Scientist: The target is the CRISPR-associated endoribonuclease Cas2.

Target sequence: MEVTYLVIYDITDDSLRNKVSDTLEDYGLERIQYSAFIGRLKRHRLGSLVEDLKTILNSKKATIDEKRNIQIFPLFELNLKTRIIIDANGGRKDGSKKNEEKRSVHIY

Starting minibinder: NNFSALSRELLQEIADSIREYIEAADRLEENGGDSPEDRERRSRAIRRATSLAERFEEEEAAQS

Modelled complex:
Amino acid sequence: MEVTYLVIYDITDDSLRNKVSDTLEDYGLERIQYSAFIGRLKRHRLGSLVEDLKTILNSKKATIDEKRNIQIFPLFELNLKTRIIIDANGGRKDGSKKNEEKRSVHIY
Amino acid sequence: NNFSALSRELLQEIADSIREYIEAADRLEENGGDSPEDRERRSRAIRRATSLAERFEEEEAAQS
């Protein structure tokens, strides 16, 4: 069974952004906008993609105020509860810290 | 993963609406959630994206 996914990302670092887009293309997704990809994936391919994207976003030390955010939306029953978020920011200027490496993926 | 022209147009609109959601959510976080205009824009954007996604799924089902 295949599901259509929309992938939107906001990544400051050029090399990480290129690696993310290359990985999305390797999974067969196609670019539909700047920093947005779409395509059909089987469920197990989605799991592999998420792990690869997490590895990419954690491959370099993040700087302050740097963005490293990927959101994946299954288009059936689209809402905020069905999205997957991968977020690996280096910290916030206001002092807030998240467990970005382990808590960046939210499946609702 | 070839989509019809109509389906691609819907996907473009979905992506636009989700970006509007993300932008409004980011502004609310910067401003501590104190903008009624941004709260309404956020709500409107996700509702529009959801409605477009339903239309997209109907269009895809009609092609199978």

Colleague: All structures and binding effects here are computed, not measured.

Scientist: The first step changes the binder's L to I at position 11, E to Q at 13 and A to N at 53. Is the variant predicted to bind less or more avidly than the start?

Colleague: Far more avidly, so it becomes the parent sequence. On the first helix, I11 adds target I32 to the existing contact with I38, while position 13 makes no steady contact either way. On the second, N53 reaches target L75 as well as L78. Broader packing plausibly helps, but no single mutation can take the credit.

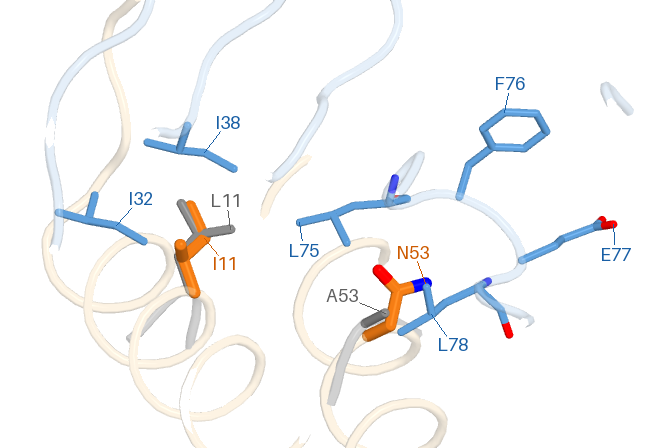
L to I at 11 and A to N at 53 near target I32, I38 and L75 to L78, with old side chains gray, new ones orange and target residues blue. Dashes in these pictures mark polar contacts in a single prediction; some don't hold up in repeat predictions, and the text doesn't count them.

Scientist: Does I to L at position 18 strengthen predicted binding?

Colleague: Yes, and this is the new parent sequence. Leucine keeps isoleucine's contacts with target I8 and F73 and adds L78. The two are the same size, so branching farther from the backbone probably suits this hydrophobic patch.

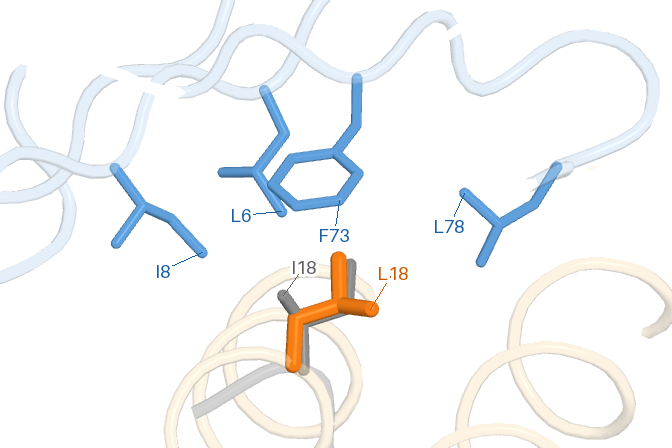
I to L at 18, with target L6, I8, F73 and L78.

Scientist: Claim: with I to V at position 11 and E to D at 29, predicted binding stays about equal. True or false?

Colleague: False; it is far worse, so both are dropped. Valine, a carbon shorter, touches target I32 but loses I38, and position 29 loses a marginal contact with target R92. The pose shifts, and binder Q12 loses its hydrogen bond to target Q33. I suspect the lost packing, though the mutations aren't separated.

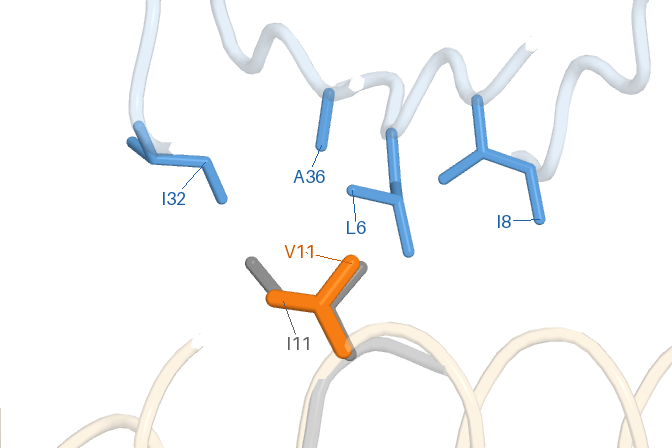
I to V at 11, with the old binder laid onto the new pose beside target L6, I8, I32 and A36.

Scientist: With N to Y at position 53, is predicted binding less or more avid?

Colleague: Far less avid, so N53 stays. Asparagine hydrogen-bonds to the backbone of target L75, and tyrosine extends that bonding and the packing to F76 and E77. However, binder N2, F3 and Q12 each lose a contact. The bulky ring may gain locally while unsettling the fit elsewhere.

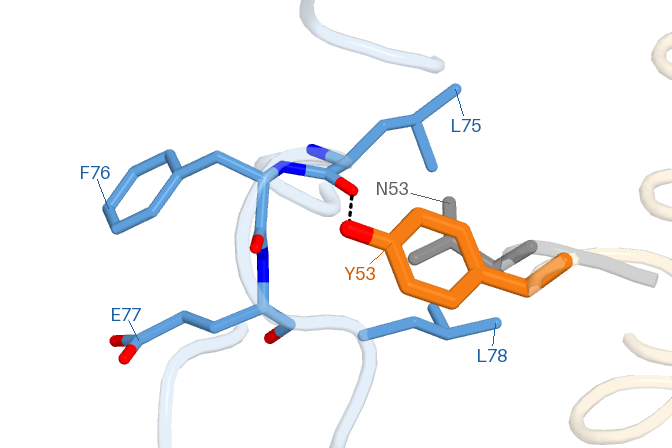
N to Y at 53, with target L75, F76, E77 and L78.

Scientist: Does F to M at position 56 bring stronger predicted binding?

Colleague: No, it weakens, and F56 stays. The ring lies against target T4 and L75, whereas methionine trades T4 for F76. Despite some gains elsewhere, binder N1 and N2 lose contacts with target G39 and R40. A rigid ring may brace that end of the interface better.

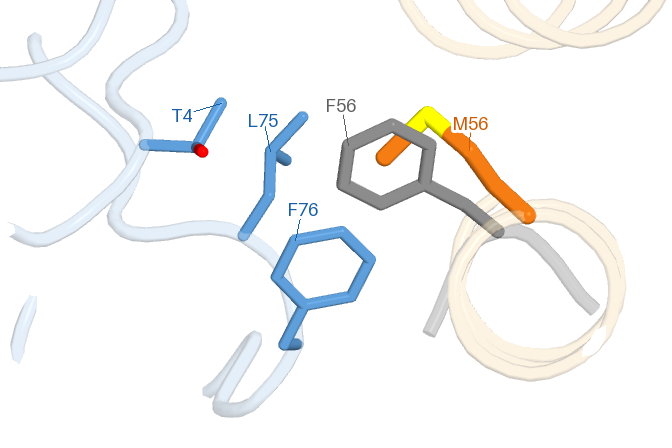
F to M at 56, with target T4, L75 and F76.

Scientist: Claim: F to A at position 3 leaves predicted binding about equal. True or false?

Colleague: False; it is far worse, and we keep F3. From the binder's N-terminal loop, that ring covers target T4, I38, G39 and R40. Alanine makes no steady contact, and neighbouring N1 loses its bonds to the target backbone, suggesting that the ring anchors the loop.

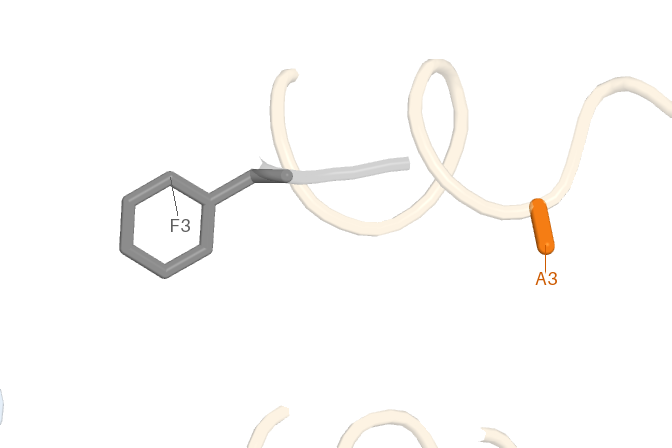
F to A at 3, with the old binder laid onto the new pose and no target residue close enough to draw.

Scientist: Is L to Y at position 18 predicted to bind less or more avidly?

Colleague: Far less avidly, so L18 remains. Tyrosine keeps target F73 and L78 and reaches L6 and L80, but gives up I8, while binder N1 and N2 lose contacts. A large ring with a polar tip probably fits poorly in this greasy site.

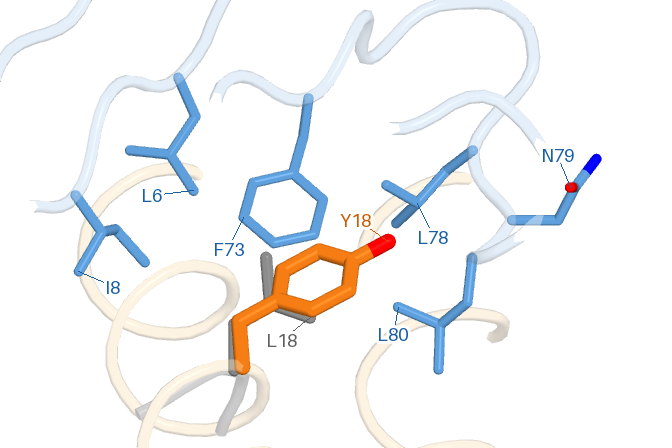
L to Y at 18, with target L6, I8, F73, L78, N79 and L80.

Scientist: Does F to L at position 3 strengthen predicted binding?

Colleague: No, it weakens, though less than with alanine, and F3 stays. Leucine only grazes target I38, leaving the rest of the ring's patch uncovered. Being hydrophobic seems insufficient without the broad, flat face.

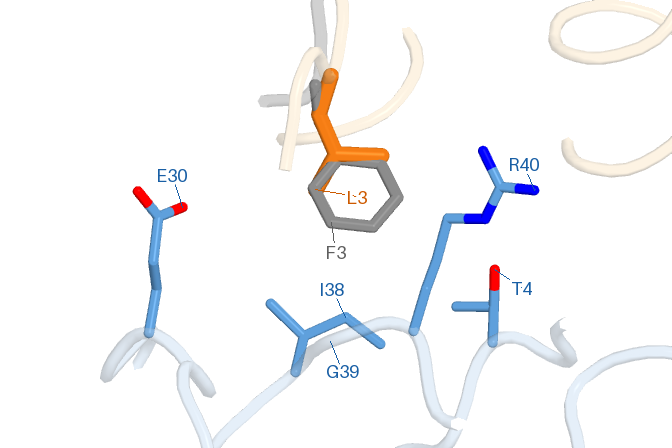
F to L at 3, with target T4, E30, I38, G39 and R40.

Scientist: Claim: F to K at position 3, A to M at 49 and E to M at 57 together leave predicted binding about equal. True or false?

Colleague: False; it is far worse, and all are dropped. No reliable pose emerges, so new contacts can't be read. In the parent sequence, A49 skims target L78, while E57 rests on F76 and hydrogen-bonds to the backbone of E77. Losing the F3 ring is a likely contributor, given the single mutations there.

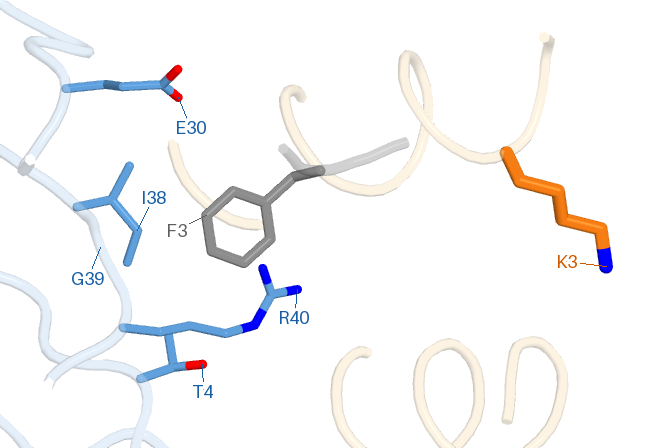
F to K at 3, with the variant laid onto the earlier pose beside target T4, E30, I38, G39 and R40.

Scientist: Take R to I at position 8, R to M at 19 and I to R at 46. Less or more avid in the prediction?

Colleague: Far less avid, so none is kept. Binder R8 forms a salt bridge with target E30, which uncharged isoleucine cannot replace. M19 settles against target I8, which arginine only brushes, and position 46 still touches target L80. The missing bridge is a plausible cause, but it isn't isolated.

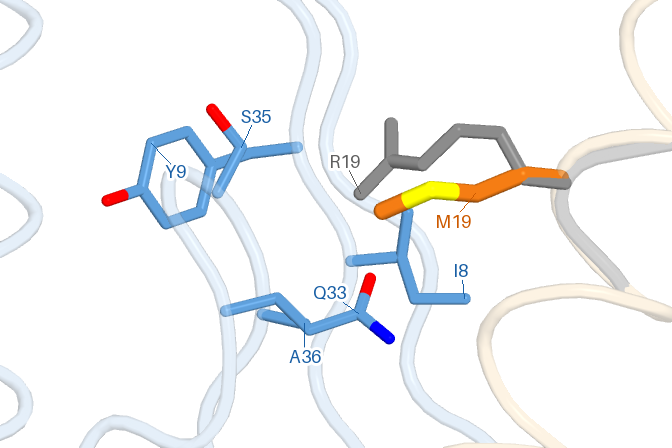
R to M at 19, with target I8, Y9, Q33, S35 and A36.

Scientist: Do F to E at position 3 and D to H at 16 strengthen predicted binding?

Colleague: No, it weakens greatly, and both are discarded. Glutamate holds none of the ring's contacts, and binder N1 again loses backbone bonds. H16 only grazes target Q33, to which aspartate hydrogen-bonds. Either loss could matter.

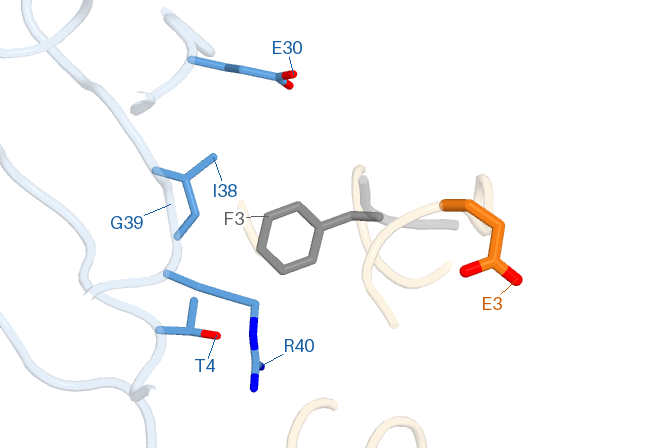
F to E at 3, with target T4, E30, I38, G39 and R40.

Scientist: Claim: F to V at position 3 leaves predicted binding about equal. True or false?

Colleague: False; it is far worse, so F3 stays. Valine makes no steady contact, and binder N2 and I11 lose contacts with target R40 and I32. Like alanine, it appears too short to reach the patch.

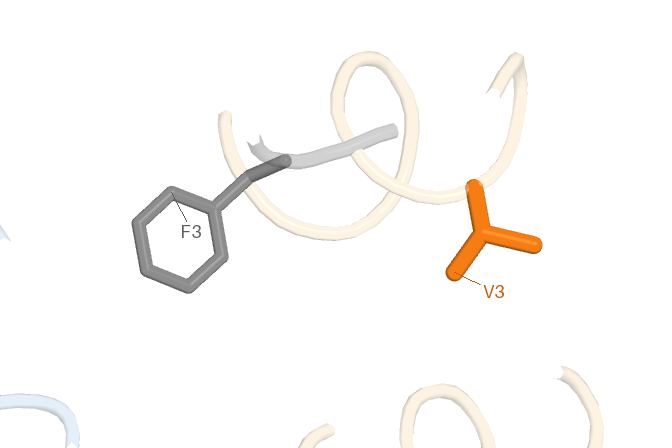
F to V at 3, with the old binder laid onto the new pose and no target residue near enough to show.

Scientist: With A to L at position 49, is predicted binding less or more avid?

Colleague: Far less avid, and A49 remains. Leucine packs against target L78, which alanine hardly reaches, but binder I46 loses target L80, and N2 and Q12 lose hydrogen bonds. The added bulk may push its neighbours out of place.

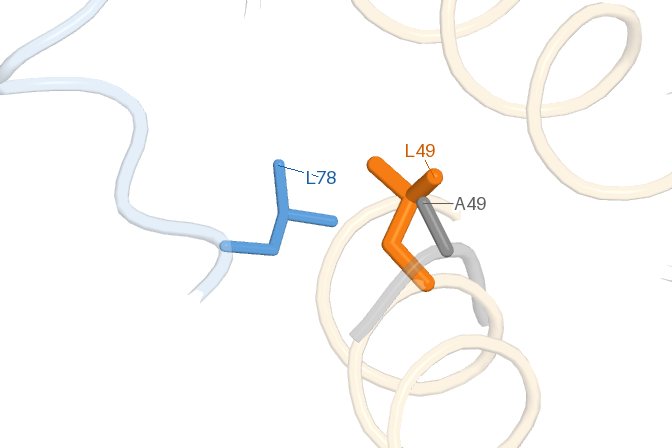
A to L at 49, with target L78.

Scientist: Do E to R at position 29 and E to Q at 57 strengthen predicted binding?

Colleague: No; it about matches the parent sequence, which stays. R29 makes no steady contact, where glutamate brushes target R92. Q57 gives up target F76 and E77 but hydrogen-bonds to the backbone of L75. One polar contact may substitute for another, or the mutations may offset each other.

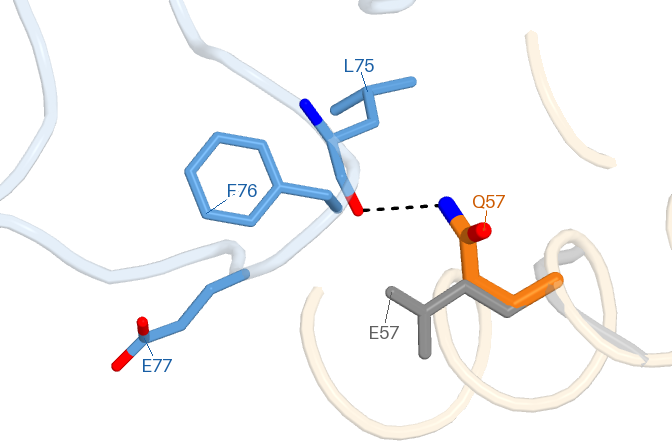
E to Q at 57, with target L75, F76 and E77.

Scientist: Claim: R to K at position 19 and T to Q at 50 leave predicted binding about equal. True or false?

Colleague: False; it is better, giving a new parent sequence. Both old side chains only skim the target. K19 packs against target I8 and hydrogen-bonds to Q33, while the longer Q50 lies against target L78 and bonds to its backbone. Either or both may outweigh the contacts lost at binder N1, N2 and I11.

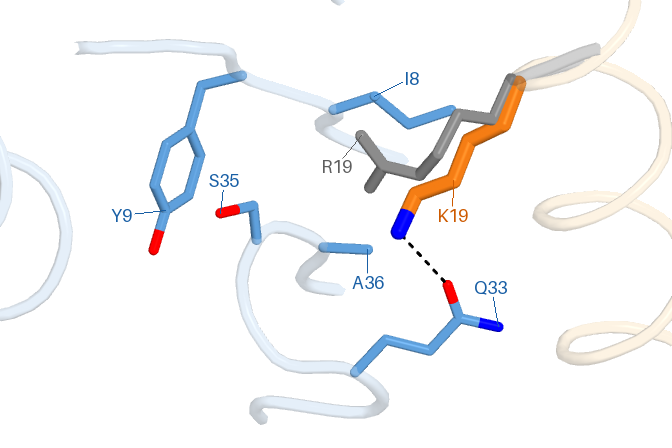
R to K at 19, with target I8, Y9, Q33, S35 and A36.

Scientist: With R to L at position 8 and E to L at 57, is predicted binding less or more avid?

Colleague: Far less avid, with no dependable pose, so neither is kept. Leucine side chains can supply neither the salt bridge to target E30 nor the hydrogen bond to the backbone of E77, though their shares of the loss are unknown.

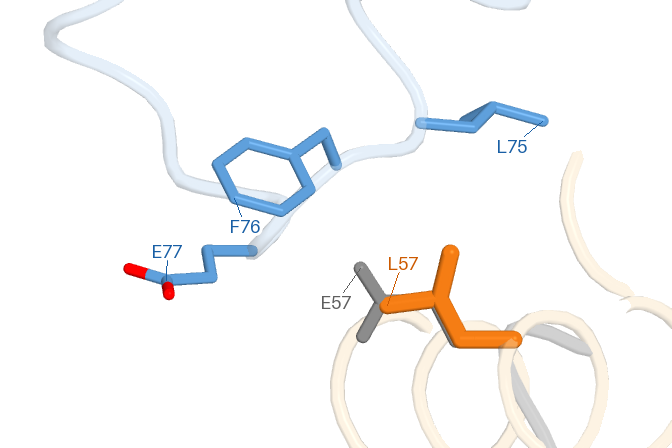
E to L at 57, with the variant laid onto the earlier pose beside target L75, F76 and E77.

Scientist: Which design is best overall?

Colleague: The one carrying I11, Q13, L18, K19, Q50 and N53. It has a confidently modelled interface and is predicted to bind far better than the start.

Final sequence: NNFSALSRELIQQIADSLKEYIEAADRLEENGGDSPEDRERRSRAIRRAQSLNERFEEEEAAQS

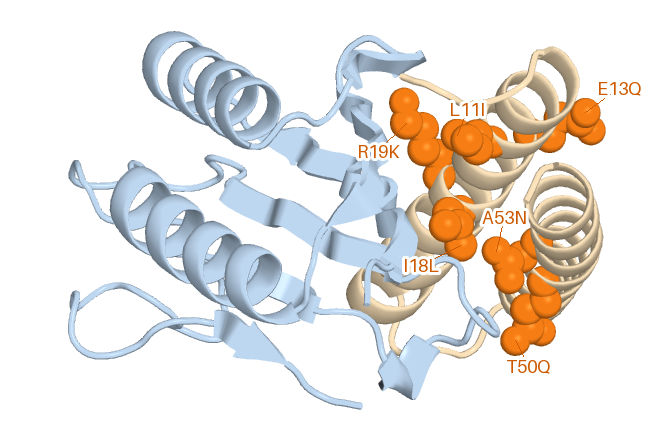
The final complex, with the target pale blue, the binder pale orange and side chains that differ from the start as orange spheres.

Scientist: What does this target want from a binder?

Colleague: The predictions favor closely fitted hydrophobic side chains: phenylalanine at binder position 3 against target T4, I38 and R40, leucine at 18 against I8 and F73, and phenylalanine at 56 against T4 and L75. Isoleucine at 11, facing target I38, also looks useful.

Around these, they favor polar partners: binder R8 for target E30, Q12, D16 and K19 for target Q33, and Q50, N53 and E57 along the target's L75 to L78 loop. Much of that support comes from grouped mutations, so it is less certain.

They disfavor removing the ring at 3 or 56, tyrosine at 18 or 53, and leucine at 49. Every combination with a hydrophobic replacement at 8 or 57 also fares badly. Extra local contacts are no guarantee of better predicted binding when the rest of the interface loosens.